Biochemist: The target is Cupin from Halorubrum distributum: MDVIRIDEISEENRGEYSIKRLFTEQLEHDVENVGFYRTLIPEGNKVAKHHHENLDEVLYFLTDGIVETDEEIIEFNTGDSMVLKKGDNHEIRAENGEVRLIAVKLPNHKEDKTMASS

The starting binder is a nanobody, numbered sequentially along its chain: QVQLVESGGGPVEAGGSLRLSCAASGRGVGIHAMAWFRQAPGKEREFLSVLGGSGRLLSIADSVKGRFTMSRDPAKITVYLQMNGLKPEDTAVYYCAASRTGRIRKGGPDGEYVDWGQGTQVTVSS

The two are predicted to dock like this:
Amino acid sequence: MDVIRIDEISEENRGEYSIKRLFTEQLEHDVENVGFYRTLIPEGNKVAKHHHENLDEVLYFLTDGIVETDEEIIEFNTGDSMVLKKGDNHEIRAENGEVRLIAVKLPNHKEDKTMASS
Amino acid sequence: QVQLVESGGGPVEAGGSLRLSCAASGRGVGIHAMAWFRQAPGKEREFLSVLGGSGRLLSIADSVKGRFTMSRDPAKITVYLQMNGLKPEDTAVYYCAASRTGRIRKGGPDGEYVDWGQGTQVTVSS
């Protein structure tokens, strides 16, 4: 899994606009479609710890939030990204306010969710 | 890099309370995630609690939830661990740690971006 801090990425000026190249990722699965979701987690709630077996996933934080993995506790700020590969257990918590994020599933397998103990 | 000095350890009777302090200094100290760990004799280092750079609680271990409270002073140079209802099994060396990346490994520090204190001994007598 990878963590991308938006504040560590330089702006690239293109004249009338600028871009940040947040990441480029080699995917582990053949991608015939994409799932693009906005996740909303009310304050005090969580997305329970789980992983995916047959997709890669990108999280893009629209708010601050907390992700706990098997080995780490990670603070996220607005604009930060996370790249999740096969078997990467993650729990997303709204400990200090509502959390909103974009989840991108590559490919979209709606039932590919394996729950893990916390 | 951040320099960390723990204090406030010592002997205490079971059921008692202690407040540990971790004084932090160095570049960027106010923005680091700060954590408490402990290591009892013959055991692996155990994660206890972590605050984010903003002073918000990110996680606390189930083994101490409800008894231990982590906080940070308004100047963000000192973090505290308030320990209540102490038990003999809480006897350990207590360490604080600082993360420049906002990431804390639960099994202990890893990589050049996590700084550790020297530790402070807590001894809980029955």
């Amino acid at each position: 899994m990878d963590v991308i801090r938006i504040d560590e990425i330089s702006e690239e000026n293109r004249g009338e606009y600028s871009i940040k190249r947040l990441f480029t990722e080699q995917l582990e699965h053949d991608v015939e479609n994409v799932g693009f979701y906005r996740t909303l987690i009310p304050e005090g709630n969580k997305v329970a710890k789980h992983h995916h077996e047959n997709l890669d996933e990108v999280l893009y934080f629209l708010t601050d939030g907390i992700v706990e993995t098997d080995e780490e506790i990670i603070e996220f700020n607005t604009g930060d990204s996370m790249v999740l590969k096969k078997g990467d257990n993650h729990e997303i918590r709204a400990e200090n306010g509502e959390v909103r994020l974009i989840a991108v599933k590559l490919p979209n397998h709606k039932e590919d969710k394996t729950m893990a103990s916390s | 890099q951040v320099q960390l000095v723990e204090s406030g350890g010592g002997p205490v009777e079971a059921g008692g309370s202690l407040r540990l302090s971790c004084a932090a200094s160095g570049r960027g100290v106010g923005i680091h995630a700060m954590a408490w760990f402990r290591q009892a004799p013959g055991k692996e280092r155990e994660f206890l609690s972590v605050l984010g750079g903003s002073g918000r609680l990110l996680s606390i271990a189930d083994s101490v939830k409800g008894r231990f409270t982590m906080s940070r002073d308004p100047a963000k140079i000192t973090v505290y661990l308030q320990m209540n209802g102490l038990k003999p099994e809480d006897t350990a060396v207590y360490y604080c740690a600082a993360s420049r990346t906002g990431r804390i490994r639960k099994g202990g520090p890893d990589g050049e971006y996590v700084d550790w204190g020297q530790g402070t001994q807590v001894t809980v007598s029955s």

Structural biologist: All structures and shifts in binding here are computed predictions, not measurements.

Biochemist: The first trial is R56A/I104L/G108Q. In the binder's CDR2, R56 forms a salt bridge with target D64 and rests against N96. In CDR3, I104 pairs backbones with target I73, while G108 has no lasting contact. Should I prioritize this variant?

Structural biologist: Yes, predicted binding rises, so it becomes the template, the best design so far, on which further changes are made. A56 only grazes the target, and L104 keeps the backbone bond. Binder S54 gains backbone hydrogen bonds to target E75 and N96, though binder L58 and K106 lose some packing. A smaller residue at 56 may let CDR2 settle closer, but no change is tested alone.

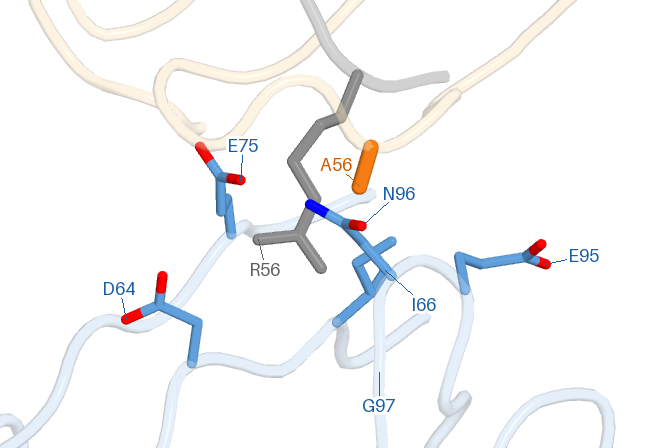
R56A is shown near target D64, I66, E75, E95 and N96, with the old side chain gray, the new one orange and target residues blue. Each close-up shows one of several predicted models, with close polar atoms joined by dashes; the text goes by what most predictions agree on, which may be fewer bonds.

Biochemist: Binder G107, in CDR3, makes no steady contact with the target. What's the binding verdict on G107D?

Structural biologist: Favorable: stronger binding is predicted, and the change joins the template. The aspartate finds no stable partner either, so the contacts don't explain the gain.

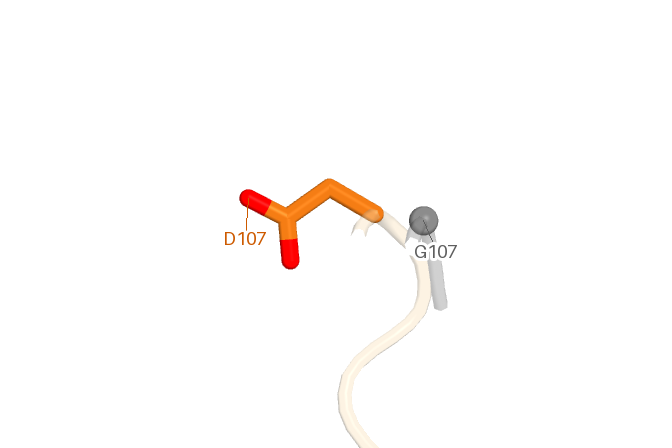
G107D is shown, with no target residue near enough to draw.

Biochemist: R100S/D110E changes CDR3 residues that also lack lasting target contacts. Is it a gain or a loss, in your view?

Structural biologist: Seemingly a gain in modelled binding, and both are carried forward. Neither new residue engages the target, but binder L58 now packs against target I73, and binder R103 against target E72. The loops may sit differently, though I can't assign that to either change.

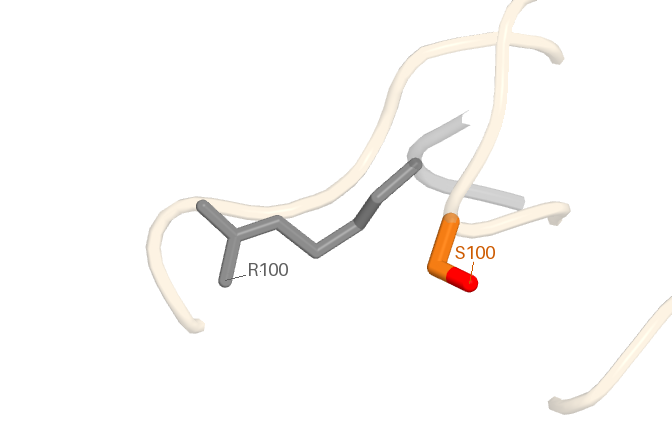
R100S is shown, with no target residue within drawing range.

Biochemist: In CDR2, G52 brushes target E75 and S59 brushes target I73, while G102 in CDR3 pairs backbones with E75. Is G52R/S59Y/G102Y something I'd regret ordering?

Structural biologist: Probably; predicted binding gets far worse, and the template stays. The complex can't be modelled with confidence, so there are no new contacts to trust. These bulky side chains may crowd a close-fitting surface.

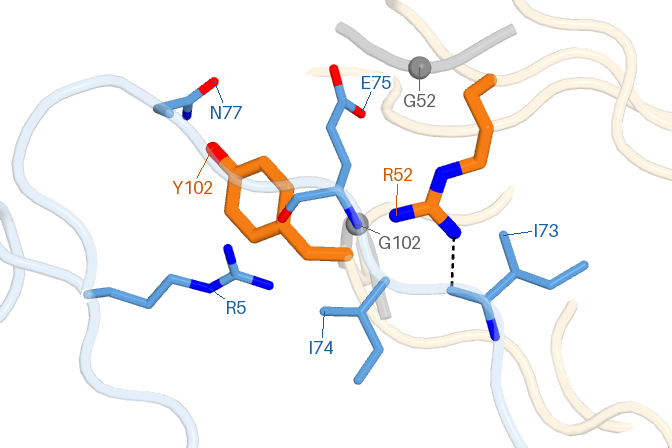
G102Y and G52R are shown with target R5, I73, I74, E75 and N77.

Biochemist: I'm thinking about G28T/E112Q. Neither G28 in CDR1 nor E112 in CDR3 holds a target contact. Worth it?

Structural biologist: Probably, yes. A gain in binding is predicted, and the template takes both. The new residues make no steady contacts that would explain it. Removing a negative charge might suit this acidic site, but that is a guess, especially as G107D added one and helped.

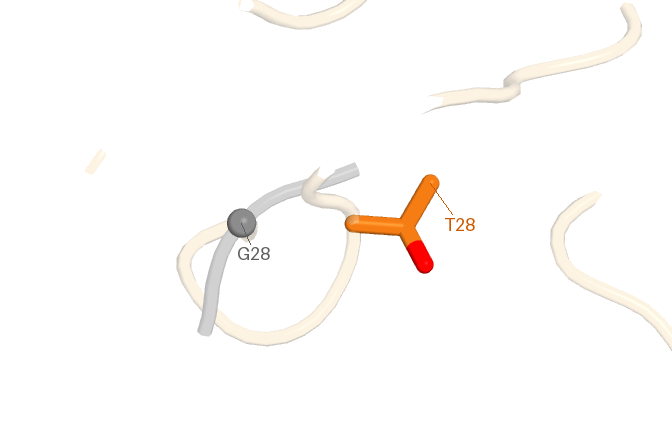
G28T is shown with the old binder overlaid on the new pose and no target residue close enough to draw.

Biochemist: Next is R105G/K106Q. Binder R105 now only skims target E71 and E72. Binder K106, although near the target's like-charged K49, forms a salt bridge with E68, bonds to the T69 and E71 backbones, and packs along E68 and E71 through I73. Should this be a priority?

Structural biologist: No, predicted binding falls sharply, and the template stands. G105 just brushes target E71. Q106 keeps the packing and backbone bonds, but offers target E68 only a neutral hydrogen bond. Losing positive charge beside an acidic stretch may be costly, and glycine may loosen the loop; the trial can't separate these effects.

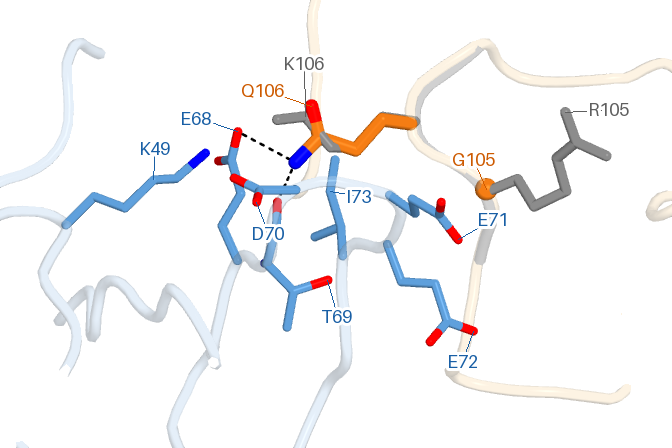
K106Q and R105G are shown with target K49 and E68 through I73.

Biochemist: What's the verdict on R105D alone, replacing that arginine's light contact with target E71 and E72?

Structural biologist: Unfavorable: weaker binding is predicted, so R105 stays. D105 grazes only target E71, and binder L58 loses its packing against target I73. The aspartate is plausibly repelled by the target's neighboring glutamates, since charge acts even without close contact.

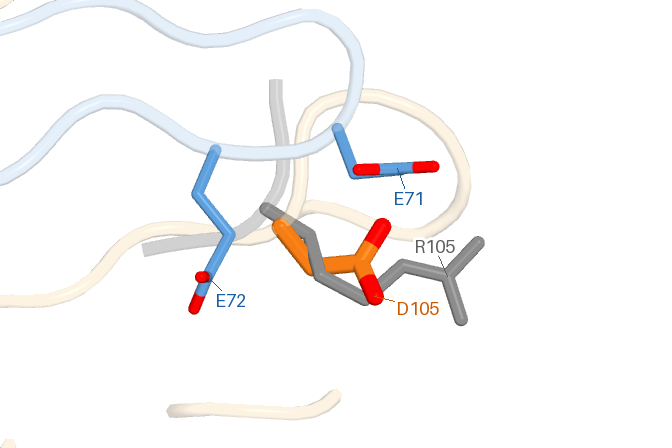
R105D is shown beside target E71 and E72.

Biochemist: Back to binder G52, which scarcely meets target E75. Would you call G52N a gain or a loss?

Structural biologist: A large loss in computed binding, so it isn't kept. N52 packs against target E75 and hydrogen-bonds to it, but binder G53 and S54 lose their own bonds to that glutamate. Glycine probably leaves room for its neighbors to reach E75, which would also fit the trial containing G52R.

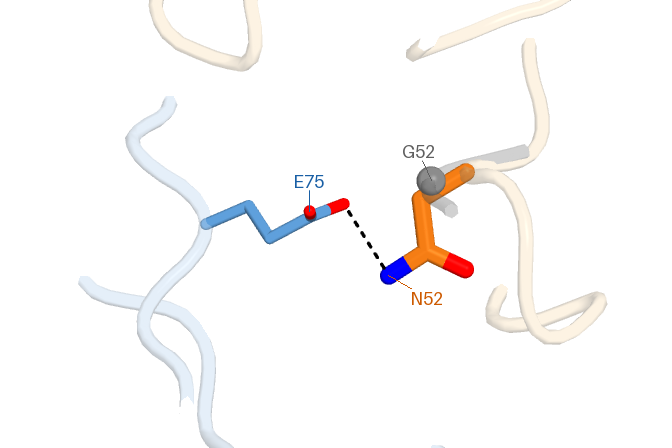
G52N is shown beside target E75.

Biochemist: H32, in the binder's CDR1, also lightly touches target E75. Would I regret ordering H32N?

Structural biologist: Not really; predicted binding is about the same, and the template keeps histidine. Asparagine makes the same glancing contact, suggesting that neither side chain contributes much.

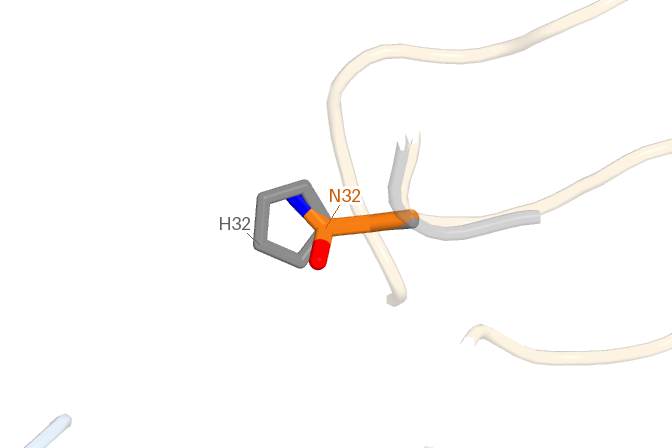
H32N is shown, with no target residue close enough to include.

Biochemist: Binder A56 grazes target I66, E75, E95 and N96, and binder L104 pairs backbones with target I73. Is A56R/L104I, restoring both starting residues, worth it?

Structural biologist: Probably not; binding is predicted to fall, so the template holds. R56 regains its salt bridge with target D64 and contacts I66 and N96, while I104 keeps the backbone pairing. However, binder S54 loses its backbone bond to target N96. As the first trial suggested, CDR2's fit may matter more than that salt bridge, though positions 56 and 104 again change together.

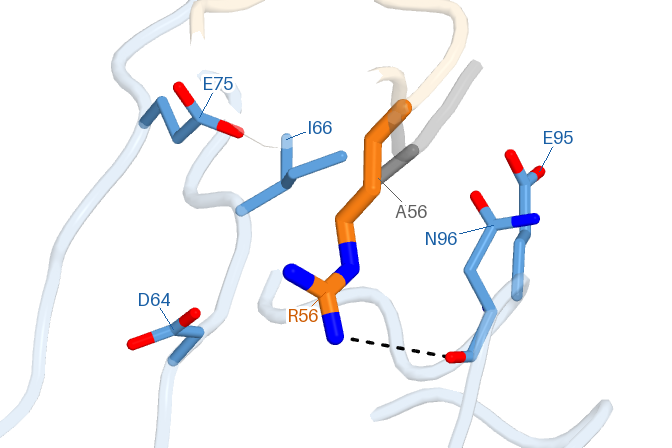
A56R is shown with target D64, I66, E75, E95 and N96.

Biochemist: Should I prioritize R105Y, at the binder arginine that skims target E71 and E72?

Structural biologist: No particular reason to; expected binding is essentially unchanged, and R105 remains. Tyrosine lies against target E72. Positive charge thus seems dispensable here: a large neutral side chain serves about as well, whereas aspartate doesn't.

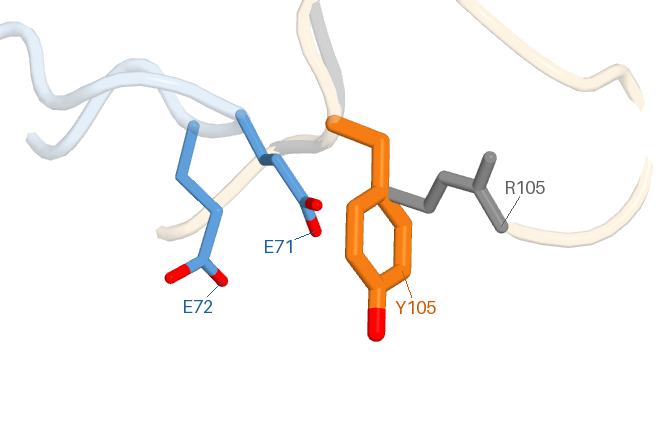
R105Y is shown beside target E71 and E72.

Biochemist: Binder L58 nestles against target I66 and I73, and its backbone bonds to R93. Binder G102 pairs backbones with target E75, and R105 has its light contacts. What's the verdict on L58I/G102K/R105E?

Structural biologist: Unfavorable: modelled binding weakens, and none is adopted. I58 loses target I66 but keeps its other partners, while binder A56 gains packing against I66 and E95. K102 retains the backbone bond and reaches target N77, but lies against the target's positive R5. E105 grazes target E71. Repulsion at either 102 or 105, or poorer hydrophobic fit at 58, could be responsible.

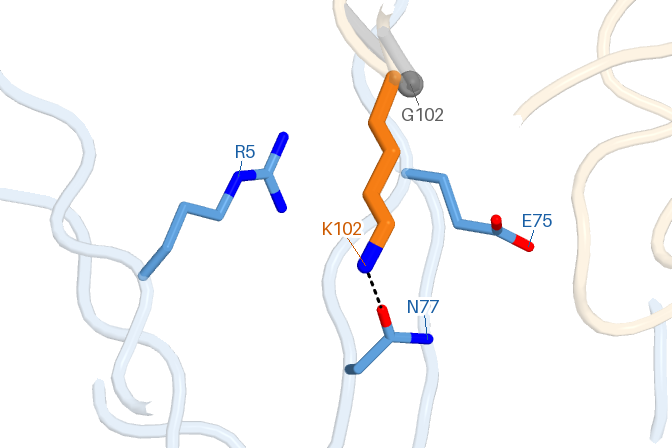
G102K is shown with target R5, E75 and N77.

Biochemist: S99, in CDR3, has no stable target contact. Is S99T a gain or a loss?

Structural biologist: Seemingly a loss in predicted binding, so serine stays. Threonine makes no steady contact either, which leaves the result unexplained.

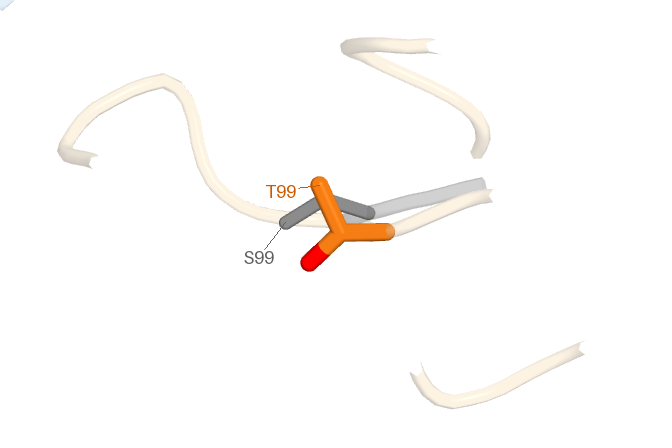
S99T is shown, with no target residue near enough to appear.

Biochemist: Binder S54 hydrogen-bonds to target E75 and N96, and A56 makes only glancing contacts. Binder R103 lies across target V3, E72 and I74, with a salt bridge to E72. Would I regret S54N/A56H/R103M?

Structural biologist: Probably; computed binding gets worse, and the template is unchanged. N54 bonds to target D64, E75 and N77 but no longer N96, and H56 packs against target D64, I66 and N96. M103 preserves the packing without the salt bridge. That lost charge pair, or the rearranged CDR2 contacts, may outweigh the additions.

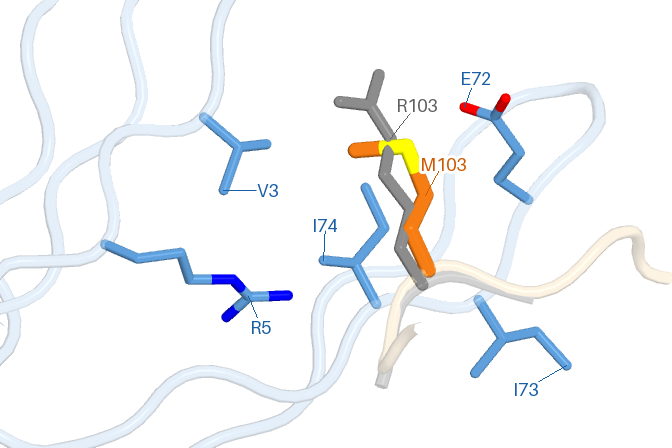
R103M is shown with target V3, R5, E72, I73 and I74.

Biochemist: I'm considering G53P/R103K. Binder G53 bonds through its backbone to target E75, and R103 has that packing and salt bridge. Worth it?

Structural biologist: Probably not; binding is predicted to fall steeply, so neither is kept. P53 rests against target E75 without the hydrogen bond, as fits proline's missing backbone NH. K103 still packs against target E72 and I74, but loses V3 and the salt bridge, perhaps because lysine has less reach. Either change could account for the drop.

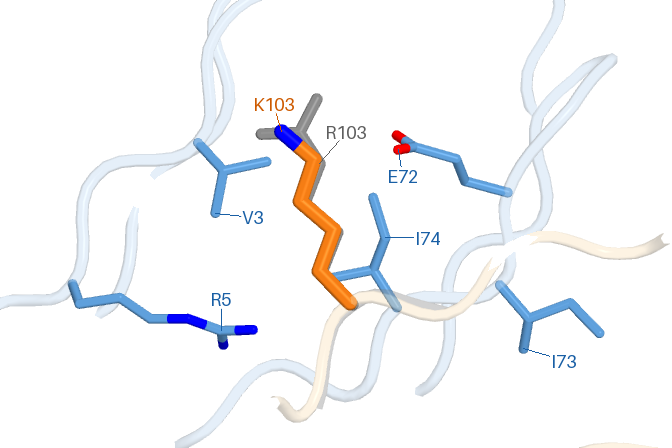
R103K is shown with target V3, R5, E72, I73 and I74.

Biochemist: Which design comes out best overall?

Structural biologist: The template carrying G28T/R56A/R100S/I104L/G107D/G108Q/D110E/E112Q. It is predicted to bind far better than the start, with a confidently modelled interface: QVQLVESGGGPVEAGGSLRLSCAASGRTVGIHAMAWFRQAPGKEREFLSVLGGSGALLSIADSVKGRFTMSRDPAKITVYLQMNGLKPEDTAVYYCAASSTGRLRKDQPEGQYVDWGQGTQVTVSS

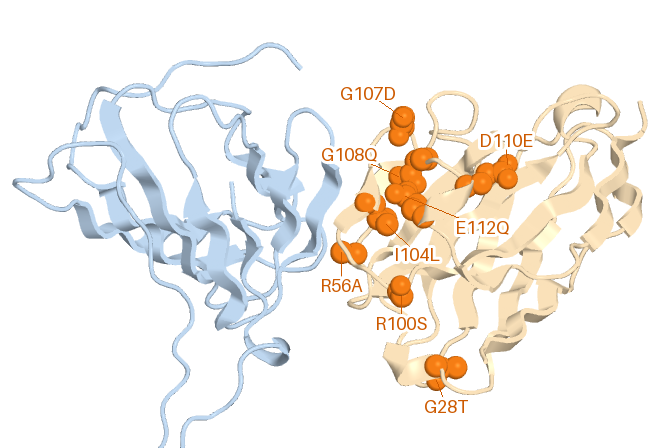
The whole final complex is shown with the target pale blue, the binder pale orange and side chains that differ from the start as orange spheres.

Biochemist: So what does this target want from a binder?

Structural biologist: The predictions favor a CDR3 whose backbone, at G102, L104 and K106, pairs with target E75, I73 and E71. Long, positive side chains complement this acidic stretch: binder R103 meets target E72 while covering V3 and I74, and binder K106 meets target E68.

In CDR2, they favor glycine at 52, leaving G53 and S54 free to bond to target E75, and hydrophobic leucine at 58 against target I66 and I73. Alanine at 56 with leucine at 104 beats the starting pair. Apart from G52, these side-chain preferences rest on combined changes, and several gains arise away from direct contact.

They argue against bulk at binder position 52, an acid at 105 and threonine at 99. More tentatively, avoid proline at 53 and giving up the salt bridges at 103 and 106. A new contact can be a poor trade when it displaces the hydrogen bonds its neighbors already make.